Stepwise substitution of a nanobody directed at dehydratase GME11372

The target was dehydratase GME11372 from Pestalotiopsis microspora: MSSQPAADDVIGCLAAVYDWAESFDTKDWDRLRTVLAPTMRIDYTQVMGKIWESMPADDFIPLASDPKFLGNPLLKTQHFIGASKWEKTSDDEITGRHQVRVAHQRYADSGMKEVAKKGHAHGGATTWFKRVDGVWKFAGLCPDIRWSEYNYDEMFGEN

The starting binder was a nanobody, numbered sequentially along the chain: EVQLVESGGGVVQPGRSLRLSCAASGFRFDMHAMHWVRQAPGKGLEWIGNINILGSTYYNPSLKSLVTISRDDSTNTLYLQMNSLRAEDTAIYYCARGKSASGRNYGDLGYFDYWGKGTLVTVSS

A model of the two together, with the target as the first chain:
Amino acid sequence: MSSQPAADDVIGCLAAVYDWAESFDTKDWDRLRTVLAPTMRIDYTQVMGKIWESMPADDFIPLASDPKFLGNPLLKTQHFIGASKWEKTSDDEITGRHQVRVAHQRYADSGMKEVAKKGHAHGGATTWFKRVDGVWKFAGLCPDIRWSEYNYDEMFGEN
Amino acid sequence: EVQLVESGGGVVQPGRSLRLSCAASGFRFDMHAMHWVRQAPGKGLEWIGNINILGSTYYNPSLKSLVTISRDDSTNTLYLQMNSLRAEDTAIYYCARGKSASGRNYGDLGYFDYWGKGTLVTVSS
Repeated sequence: MSSQPAADDVIGCLAAVYDWAESFDTKDWDRLRTVLAPTMRIDYTQVMGKIWESMPADDFIPLASDPKFLGNPLLKTQHFIGASKWEKTSDDEITGRHQVRVAHQRYADSGMKEVAKKGHAHGGATTWFKRVDGVWKFAGLCPDIRWSEYNYDEMFGEN
Repeated sequence: EVQLVESGGGVVQPGRSLRLSCAASGFRFDMHAMHWVRQAPGKGLEWIGNINILGSTYYNPSLKSLVTISRDDSTNTLYLQMNSLRAEDTAIYYCARGKSASGRNYGDLGYFDYWGKGTLVTVSS
């Protein structure tokens, strides 16, 4: 039976999703490790046609931080998490639903002055959280990109 | 039981292209980075490259412009496309399963836990 979470639960999940977004936007992979649950649900049905129901965090981090993906040192991002709704699905599980925008800007070289490409994604996301030792941890996501602009499709891969 | 079966080898003329396949079974193919390695006659093992579960590829810099690695998770198949083949590309080509999803534990040959039997490619005029 699902229910509306208590305020302290929501504050905990907000902190986790903030640290999730900030980890990518500042490329702080050590911070990312501290916010992740031990295993994660990665629902990339929309973007890749695949679901990993129980991906270990230790596998997720090297994938996310890949230099041909979000670890590209020439790529700046901003993950904007907007208005959110929360549903407590069990004592230790919460689902979030969010408005989301992600800005992307890739620079031509390490001087980080000349913009080579930009592209942005707009939509929402579902997120999952697990309480681990009394702390709400980020436990997965399902992106829901509704539209994109500029060179979004070209933001990842070889420089 | 984990199985990796390479195919597509044979005798080919210099300058031609060749595609090798590796059929995988007995494990979650979509949870492992996959690698190609070769061994020329009388030589040591040479890492060619890999592909992680998200499709990102990394290549030995000496081979980067000559090869392309791809995967098809719906058929559990790994591919190696080789172009502009030279006599020095004569080798046994092996498919190897990475221990992790990312393959970012470098081109270290100790990071593979299962190997195929290999397929021989002979480049000969």

All structures and outcomes here came from computation, not from experimental measurement.

The first step, variant D30W/S56E/Y58N, behaved in prediction as a severely compromised binder. In the starting design, binder Tyr58 had hydrogen-bonded to target Asp66 and rested against target Lys68, while binder Asp30 made a backbone hydrogen bond to target Trp52. The variant could not be placed reliably. Loss of the ring, or a new carboxylate near target Asp66, may have contributed. The starting design remained the template, the best design so far and the basis for the next step.

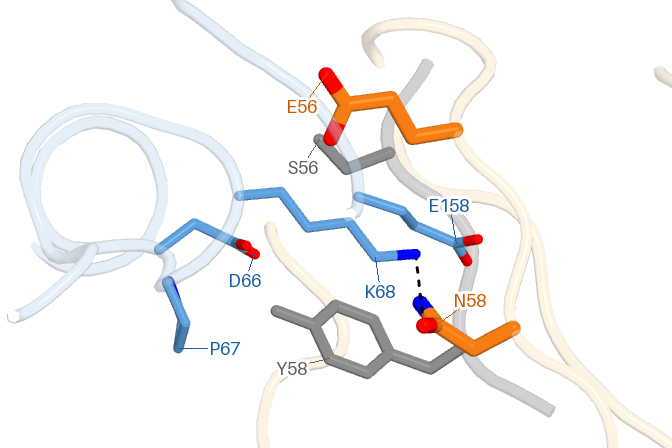
Y58N and S56E near target Asp66 and Lys68, with old side chains gray, new ones orange and target residues blue. The close-ups each come from a single predicted structure, whose polar contacts are dashed; some don't hold up in repeat predictions, and the text doesn't count them.

With R28K/M31Q/I53V/A101P, the binder was predicted to bind less tightly. The new Gln31 hydrogen-bonded to the backbone of target Ile51, and binder Pro101 reached target Trp52. However, the pose shifted, and binder residues 52 and 53 both lost their packing against target Leu63, which perhaps outweighed the gains.

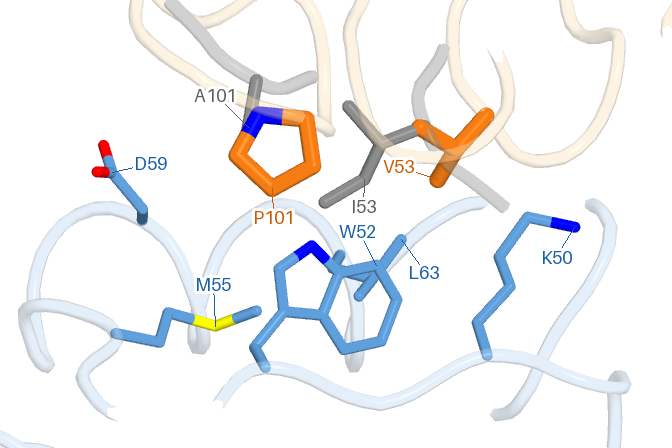
I53V and A101P near target Trp52, Asp59 and Leu63.

For L54V/A101R/R104T, computed binding was far lower. Binder Leu54 had lain against target Met48 and Leu63, Ala101 against target Asp59, and Arg104 had hydrogen-bonded to target Pro62 and Ser65. No dependable pose emerged, possibly because shorter side chains weakened the hold of CDR2 and CDR3 at once.

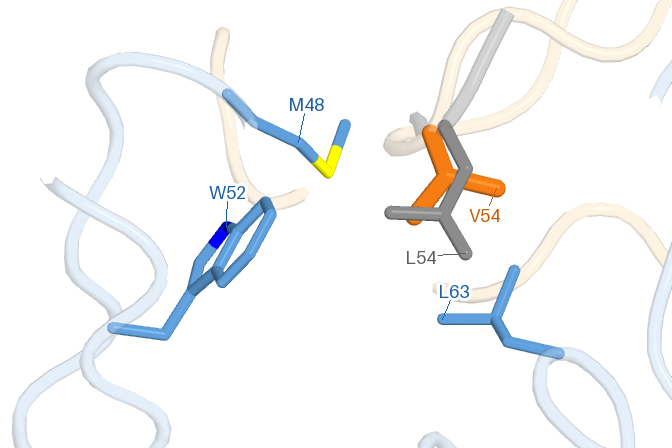
L54V near target Met48, Trp52 and Leu63.

Once M31Q/I53V/K99P/A101P was made, the modelled interaction was probably undermined. Binder Gln31 again found the backbone of target Ile51, and Pro101 met target Met55, Asp59 and Leu63, while position 99 stayed out of contact. Against this, binder Asp30 and Thr57 lost their backbone hydrogen bonds to target Trp52 and Lys68, respectively. The template was unchanged.

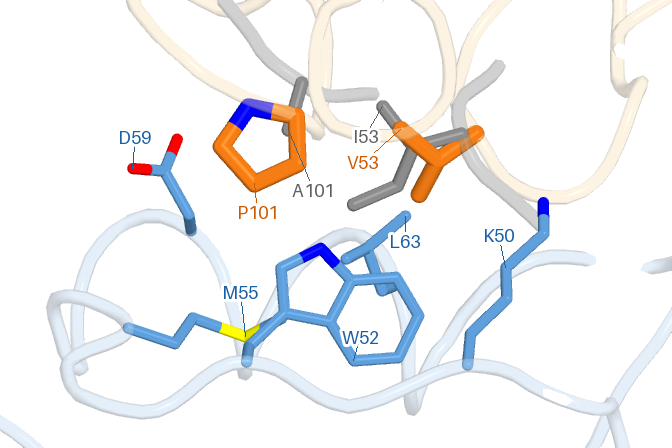
I53V and A101P near target Trp52, Met55, Asp59 and Leu63.

With I53M/S56N/T57D/Y58W introduced, predicted affinity fell sharply, and the binder's position became uncertain. All four substitutions lay in CDR2, where Ile53 had covered target Trp52 and Leu63, and residues 56 to 58 had run alongside target Asp66 and Lys68. The longer methionine or bulkier tryptophan may have fitted poorly.

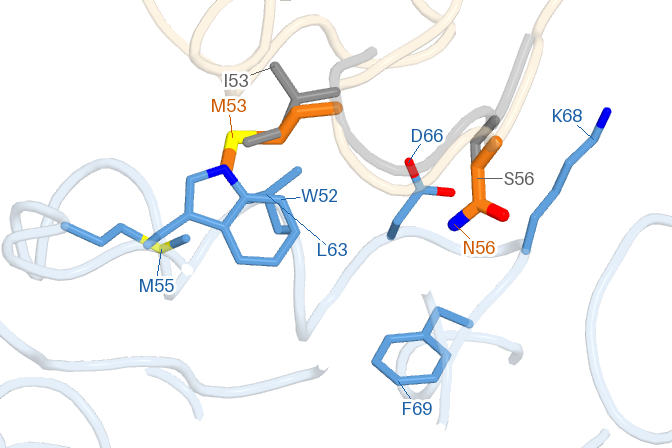
I53M and S56N near target Trp52, Leu63, Asp66 and Lys68.

The binder bearing N52H/L54V/S102F/R104Q greatly underperformed the template in prediction and had no trustworthy pose. Binder Asn52 had hydrogen-bonded to target Asp66, and the small Ser102 had sat against target Pro62 and Leu63, where a phenyl ring might lack room. The contacting side chains of binder Leu54 and Arg104 were also shortened.

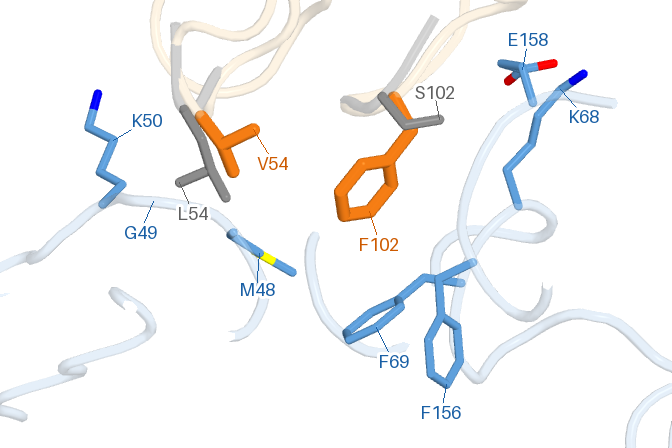
S102F and L54V near target Met48, Lys68 and Phe69, with the old binder laid onto the new pose.

Variant I53F/L54I/Y58N/R104V was modelled as a much poorer binder, with no well-defined placement. Although binder positions 53 and 54 stayed hydrophobic, their new shapes may not have matched the surface around target Leu63. The substitutions also removed the tyrosine that had bonded to target Asp66 and the arginine that had bonded to target Ser65.

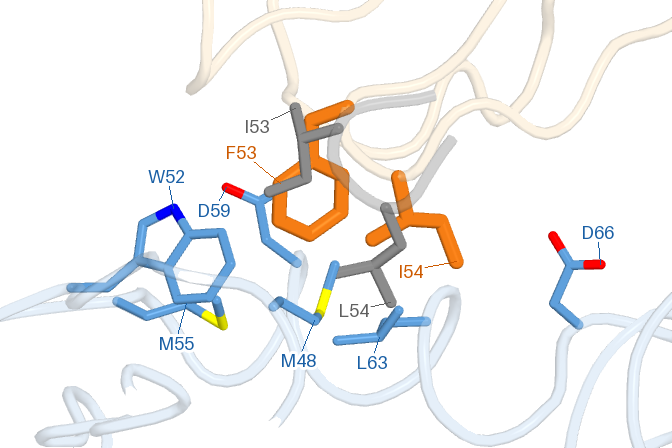
I53F and L54I near target Met48, Trp52 and Leu63.

With D30Y/M31Q/A101P, the binder was predicted to bind far more tightly, and it became the template. In CDR1, Asp30 and Met31 had touched only target Trp52. Now binder Tyr30 lay against target Lys50 and Trp52, and both Tyr30 and Gln31 hydrogen-bonded to the backbone of target Ile51. Gln31 also bonded to target Glu53 and, through its backbone, to target Trp52. In CDR3, Pro101 added packing against target Met55. The pose shifted, giving binder Arg28 a salt bridge to target Glu53 but costing binder Tyr58 its hydrogen bond.

A ring that covers nonpolar surface, next to an amide that pairs with exposed backbone, plausibly suited this target loop. Because M31Q and A101P had already appeared in unsuccessful combinations, Tyr30 was a likely contributor, although it was not tested alone.

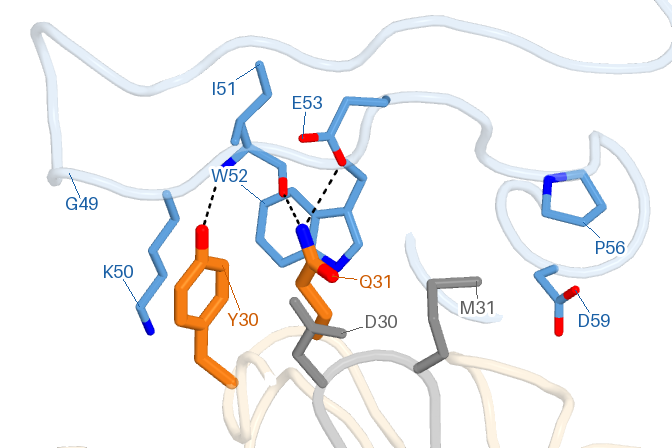
D30Y and M31Q near target Lys50, Ile51, Trp52 and Glu53.

For Y30S/I53V/Y106R, predicted binding was lower than that of the new template. Binder Ser30 offered only a backbone hydrogen bond to target Lys50, and Arg28 and Gln31 both let go of target Glu53. Binder Val53 kept the packing of isoleucine and position 106 made no lasting contact, which pointed to the missing ring at position 30.

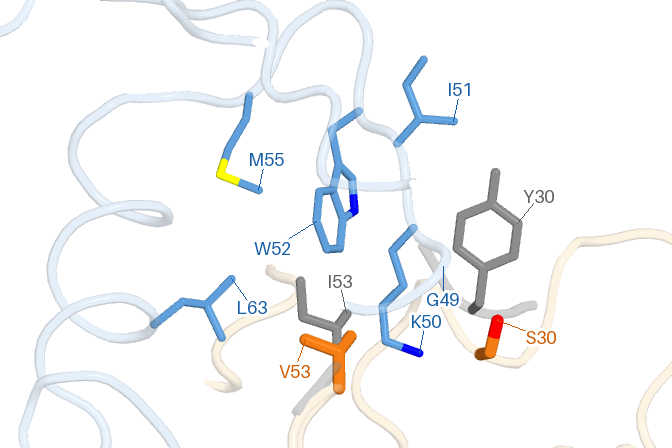
I53V and Y30S near target Lys50, Trp52 and Leu63.

Once Y30D/Q31F/P101G/R104E was made, the computed interaction was badly undermined, and no reliable complex was obtained. All three recently adopted residues were replaced. In addition, binder Arg104 now formed a salt bridge with target Asp59 and lay against target Asp58, so a glutamate there would be expected to be repelled.

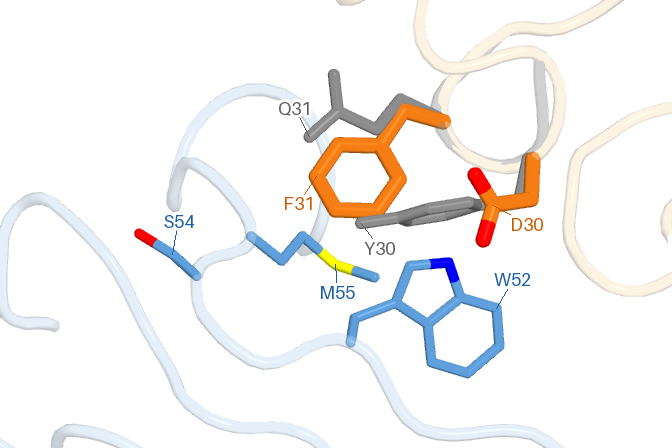
Q31F and Y30D near target Trp52, Ser54 and Met55, with the old binder laid onto the new pose.

With I53V/S100G/Y111G/F112L introduced, predicted affinity rose, and this variant became the template. Binder Val53 still covered target Trp52 and Leu63. Gly100 gave up the serine's hydrogen bond to target Asp59, but neighbouring Pro101 gained contact with target Trp52 and Leu63. Binder positions 111 and 112 remained off the interface. The smaller residues may together have let the proline settle onto the hydrophobic patch.

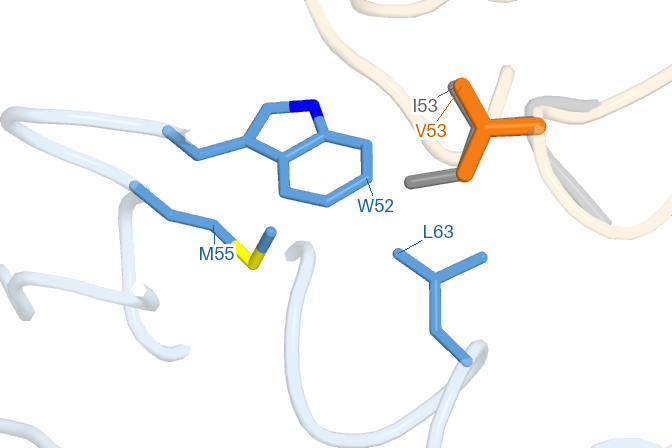
I53V near target Trp52, Met55 and Leu63.

The binder bearing Y30L/Q31K/V53F/P101Y fell far short of the template in prediction, and its pose was unresolved. Binder Val53 and Pro101 had shared target Trp52 and Leu63, so two aromatic replacements may have crowded one patch. The CDR1 hydrogen bonds to target Ile51 were put at risk as well.

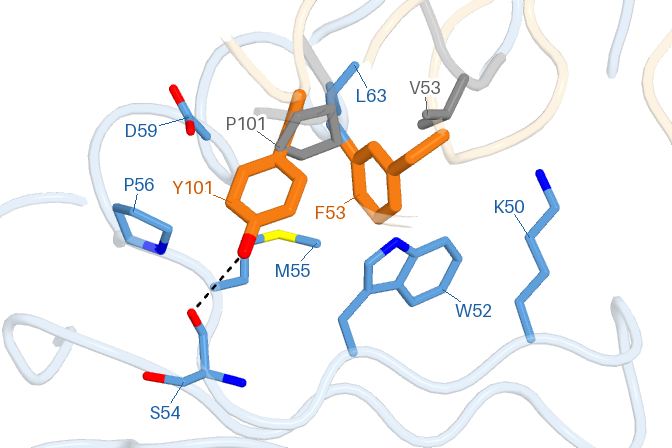
P101Y and V53F near target Trp52, Met55, Asp59 and Leu63.

Variant A33D/Y106R/D108N was predicted to be about equivalent to the template and was not carried forward. None of these binder positions touched the target consistently, before or after. Some contacts elsewhere lapsed without evident cost, including the bond from binder Gln31 to target Glu53.

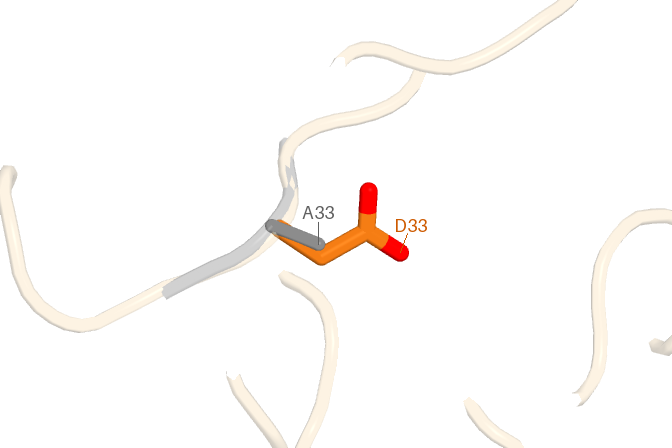
A33D, with no target residue close enough to be drawn.

With Y30D/V53W/S56R/S102Y, the binder was expected to bind far less tightly, and it could not be positioned with confidence. Binder Ser56 had hydrogen-bonded to target Asp66, and Ser102 had bonded to target Asp59 while fitting against target Pro62 and Leu63. Large replacements here and at binder position 53 probably obstructed close approach, and the Tyr30 ring was lost too.

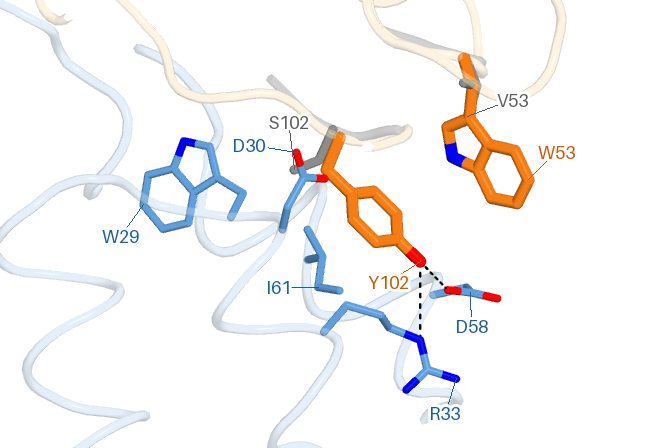
S102Y and V53W near target Trp29, Arg33 and Asp58, with the old binder laid onto the new pose.

For V53I/G55Y/G100Y/P101R, modelled binding was much lower. Binder Arg101 kept contact with target Met55 and Asp59 but lacked the proline's packing against target Trp52 and Leu63. Binder Tyr55 bonded to target Lys50, whereas the glycine backbone had bonded to target Lys68. Contacts at binder positions 53 and 100 were unchanged, but Gln31 lost its hydrogen bonds, suggesting that the added bulk disturbed CDR1 as well.

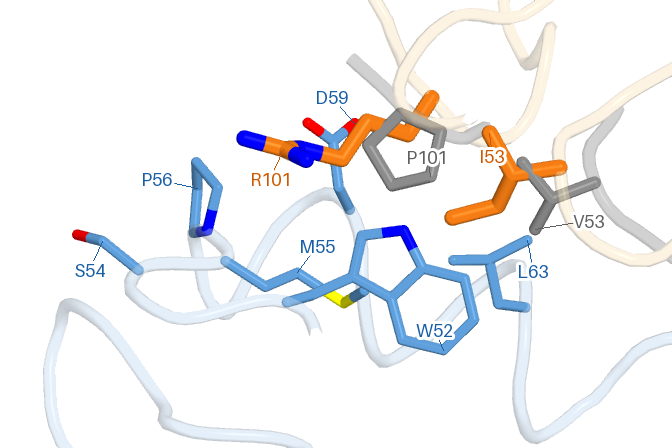
P101R and V53I near target Trp52, Met55, Asp59 and Leu63.

Once Q31L/S56Q/G103Y/R104H was made, the predicted interaction was greatly weakened, leaving no credible pose. Leucine at binder position 31 could not reproduce the amide's hydrogen bonds to target Ile51 and Glu53. Histidine, shorter than arginine and mostly uncharged, was unlikely to sustain the salt bridge to target Asp59.

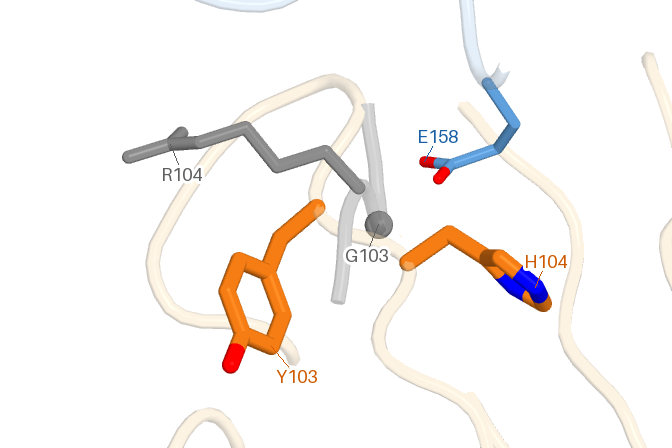
R104H and G103Y near target Glu158, with the old binder laid onto the new pose.

With Q31F/V53I/P101G/R104E introduced, computed affinity dropped steeply, and the complex was again poorly defined. Binder Tyr30 was retained, so it was not sufficient by itself. Plausible causes were the loss of the Gln31 amide, the loss of the Pro101 ring, and a negative charge facing target Asp58 and Asp59.

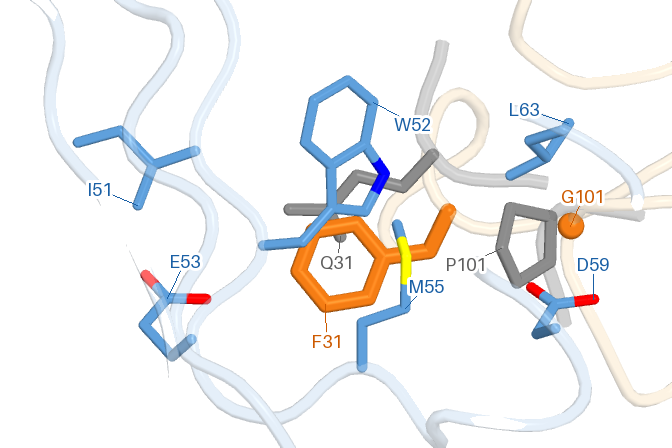
Q31F and P101G near target Ile51, Trp52, Glu53 and Asp59.

The binder bearing Y30D/G100S/P101A/G111Y was predicted to underperform the template by a wide margin. Each substitution restored a starting residue. Binder Asp30 touched only target Lys50, and Ala101 did not reach target Met55 or Leu63. Binder Gln31, though retained, lost its bonds to target Trp52 and Glu53, which suggested that it relied on other residues to position it.

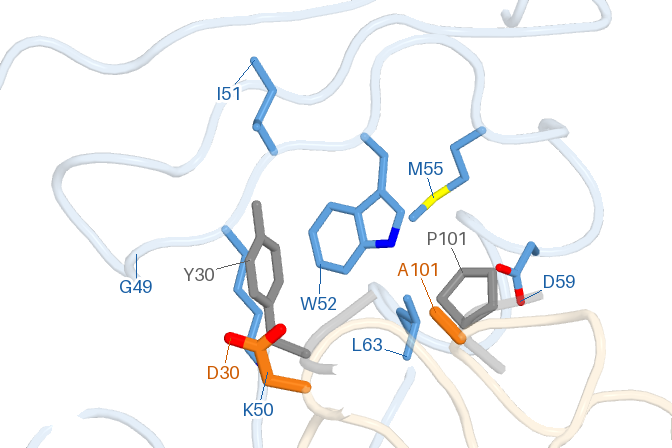
P101A and Y30D near target Lys50, Trp52, Met55 and Asp59.

Variant H32L/N105Y/Y106R/D108N behaved in prediction as a slightly improved binder and was adopted. None of the four positions engaged the target steadily, before or after, and binder Arg104 lost its packing against target Asp59 while keeping the salt bridge. The contacts did not explain the small gain.

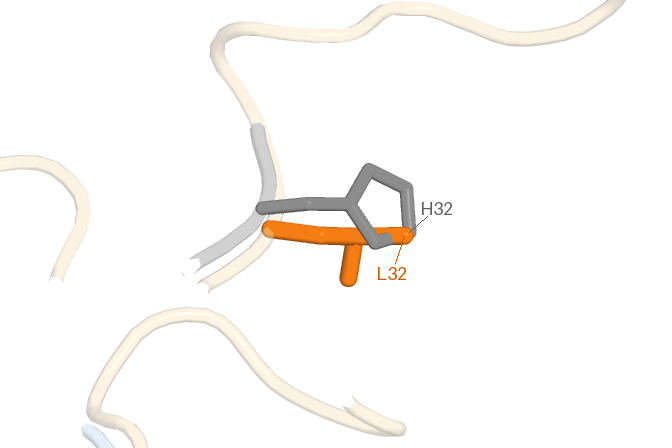
H32L, with no target residue close enough to be drawn.

This variant was the best overall, with predicted binding far better than at the start. It carried D30Y/M31Q/H32L/I53V/S100G/A101P/N105Y/Y106R/D108N/Y111G/F112L, giving the sequence: EVQLVESGGGVVQPGRSLRLSCAASGFRFYQLAMHWVRQAPGKGLEWIGNINVLGSTYYNPSLKSLVTISRDDSTNTLYLQMNSLRAEDTAIYYCARGKGPSGRYRGNLGGLDYWGKGTLVTVSS

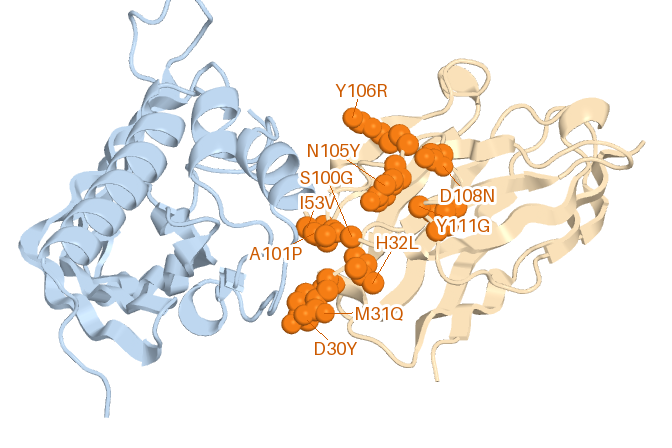
The final complex, with the target pale blue, the binder pale orange and side chains that differ from the start as orange spheres.

Taken together, the predictions favored a binder that covered target Trp52, Met55 and Leu63 with compact nonpolar side chains, Val53 and Pro101, assisted by Leu54. Along the target loop from Lys50 to Glu53, they favored an aromatic Tyr30 and a hydrogen-bonding Gln31, flanked by salt bridges from binder Arg28 to target Glu53 and from framework Asp73 to target Lys50. The acidic stretch of target helix at Asp58 and Asp59 was best met by a small polar Ser102 and a positive Arg104. Target Asp66 took hydrogen bonds from binder Asn52 and Ser56, and target Lys68 bonded to the backbone of binder Gly55.

The predictions disfavored variants with aromatic or long side chains at binder positions 53, 55, 56, 101 or 102, and those that gave up Tyr30, Gln31 or Arg104. Substitutions away from the interface, at binder positions 32, 33, 105, 106 and 108, were tolerated. Because every step combined several substitutions, these preferences were inferred from combinations and not established for any single residue.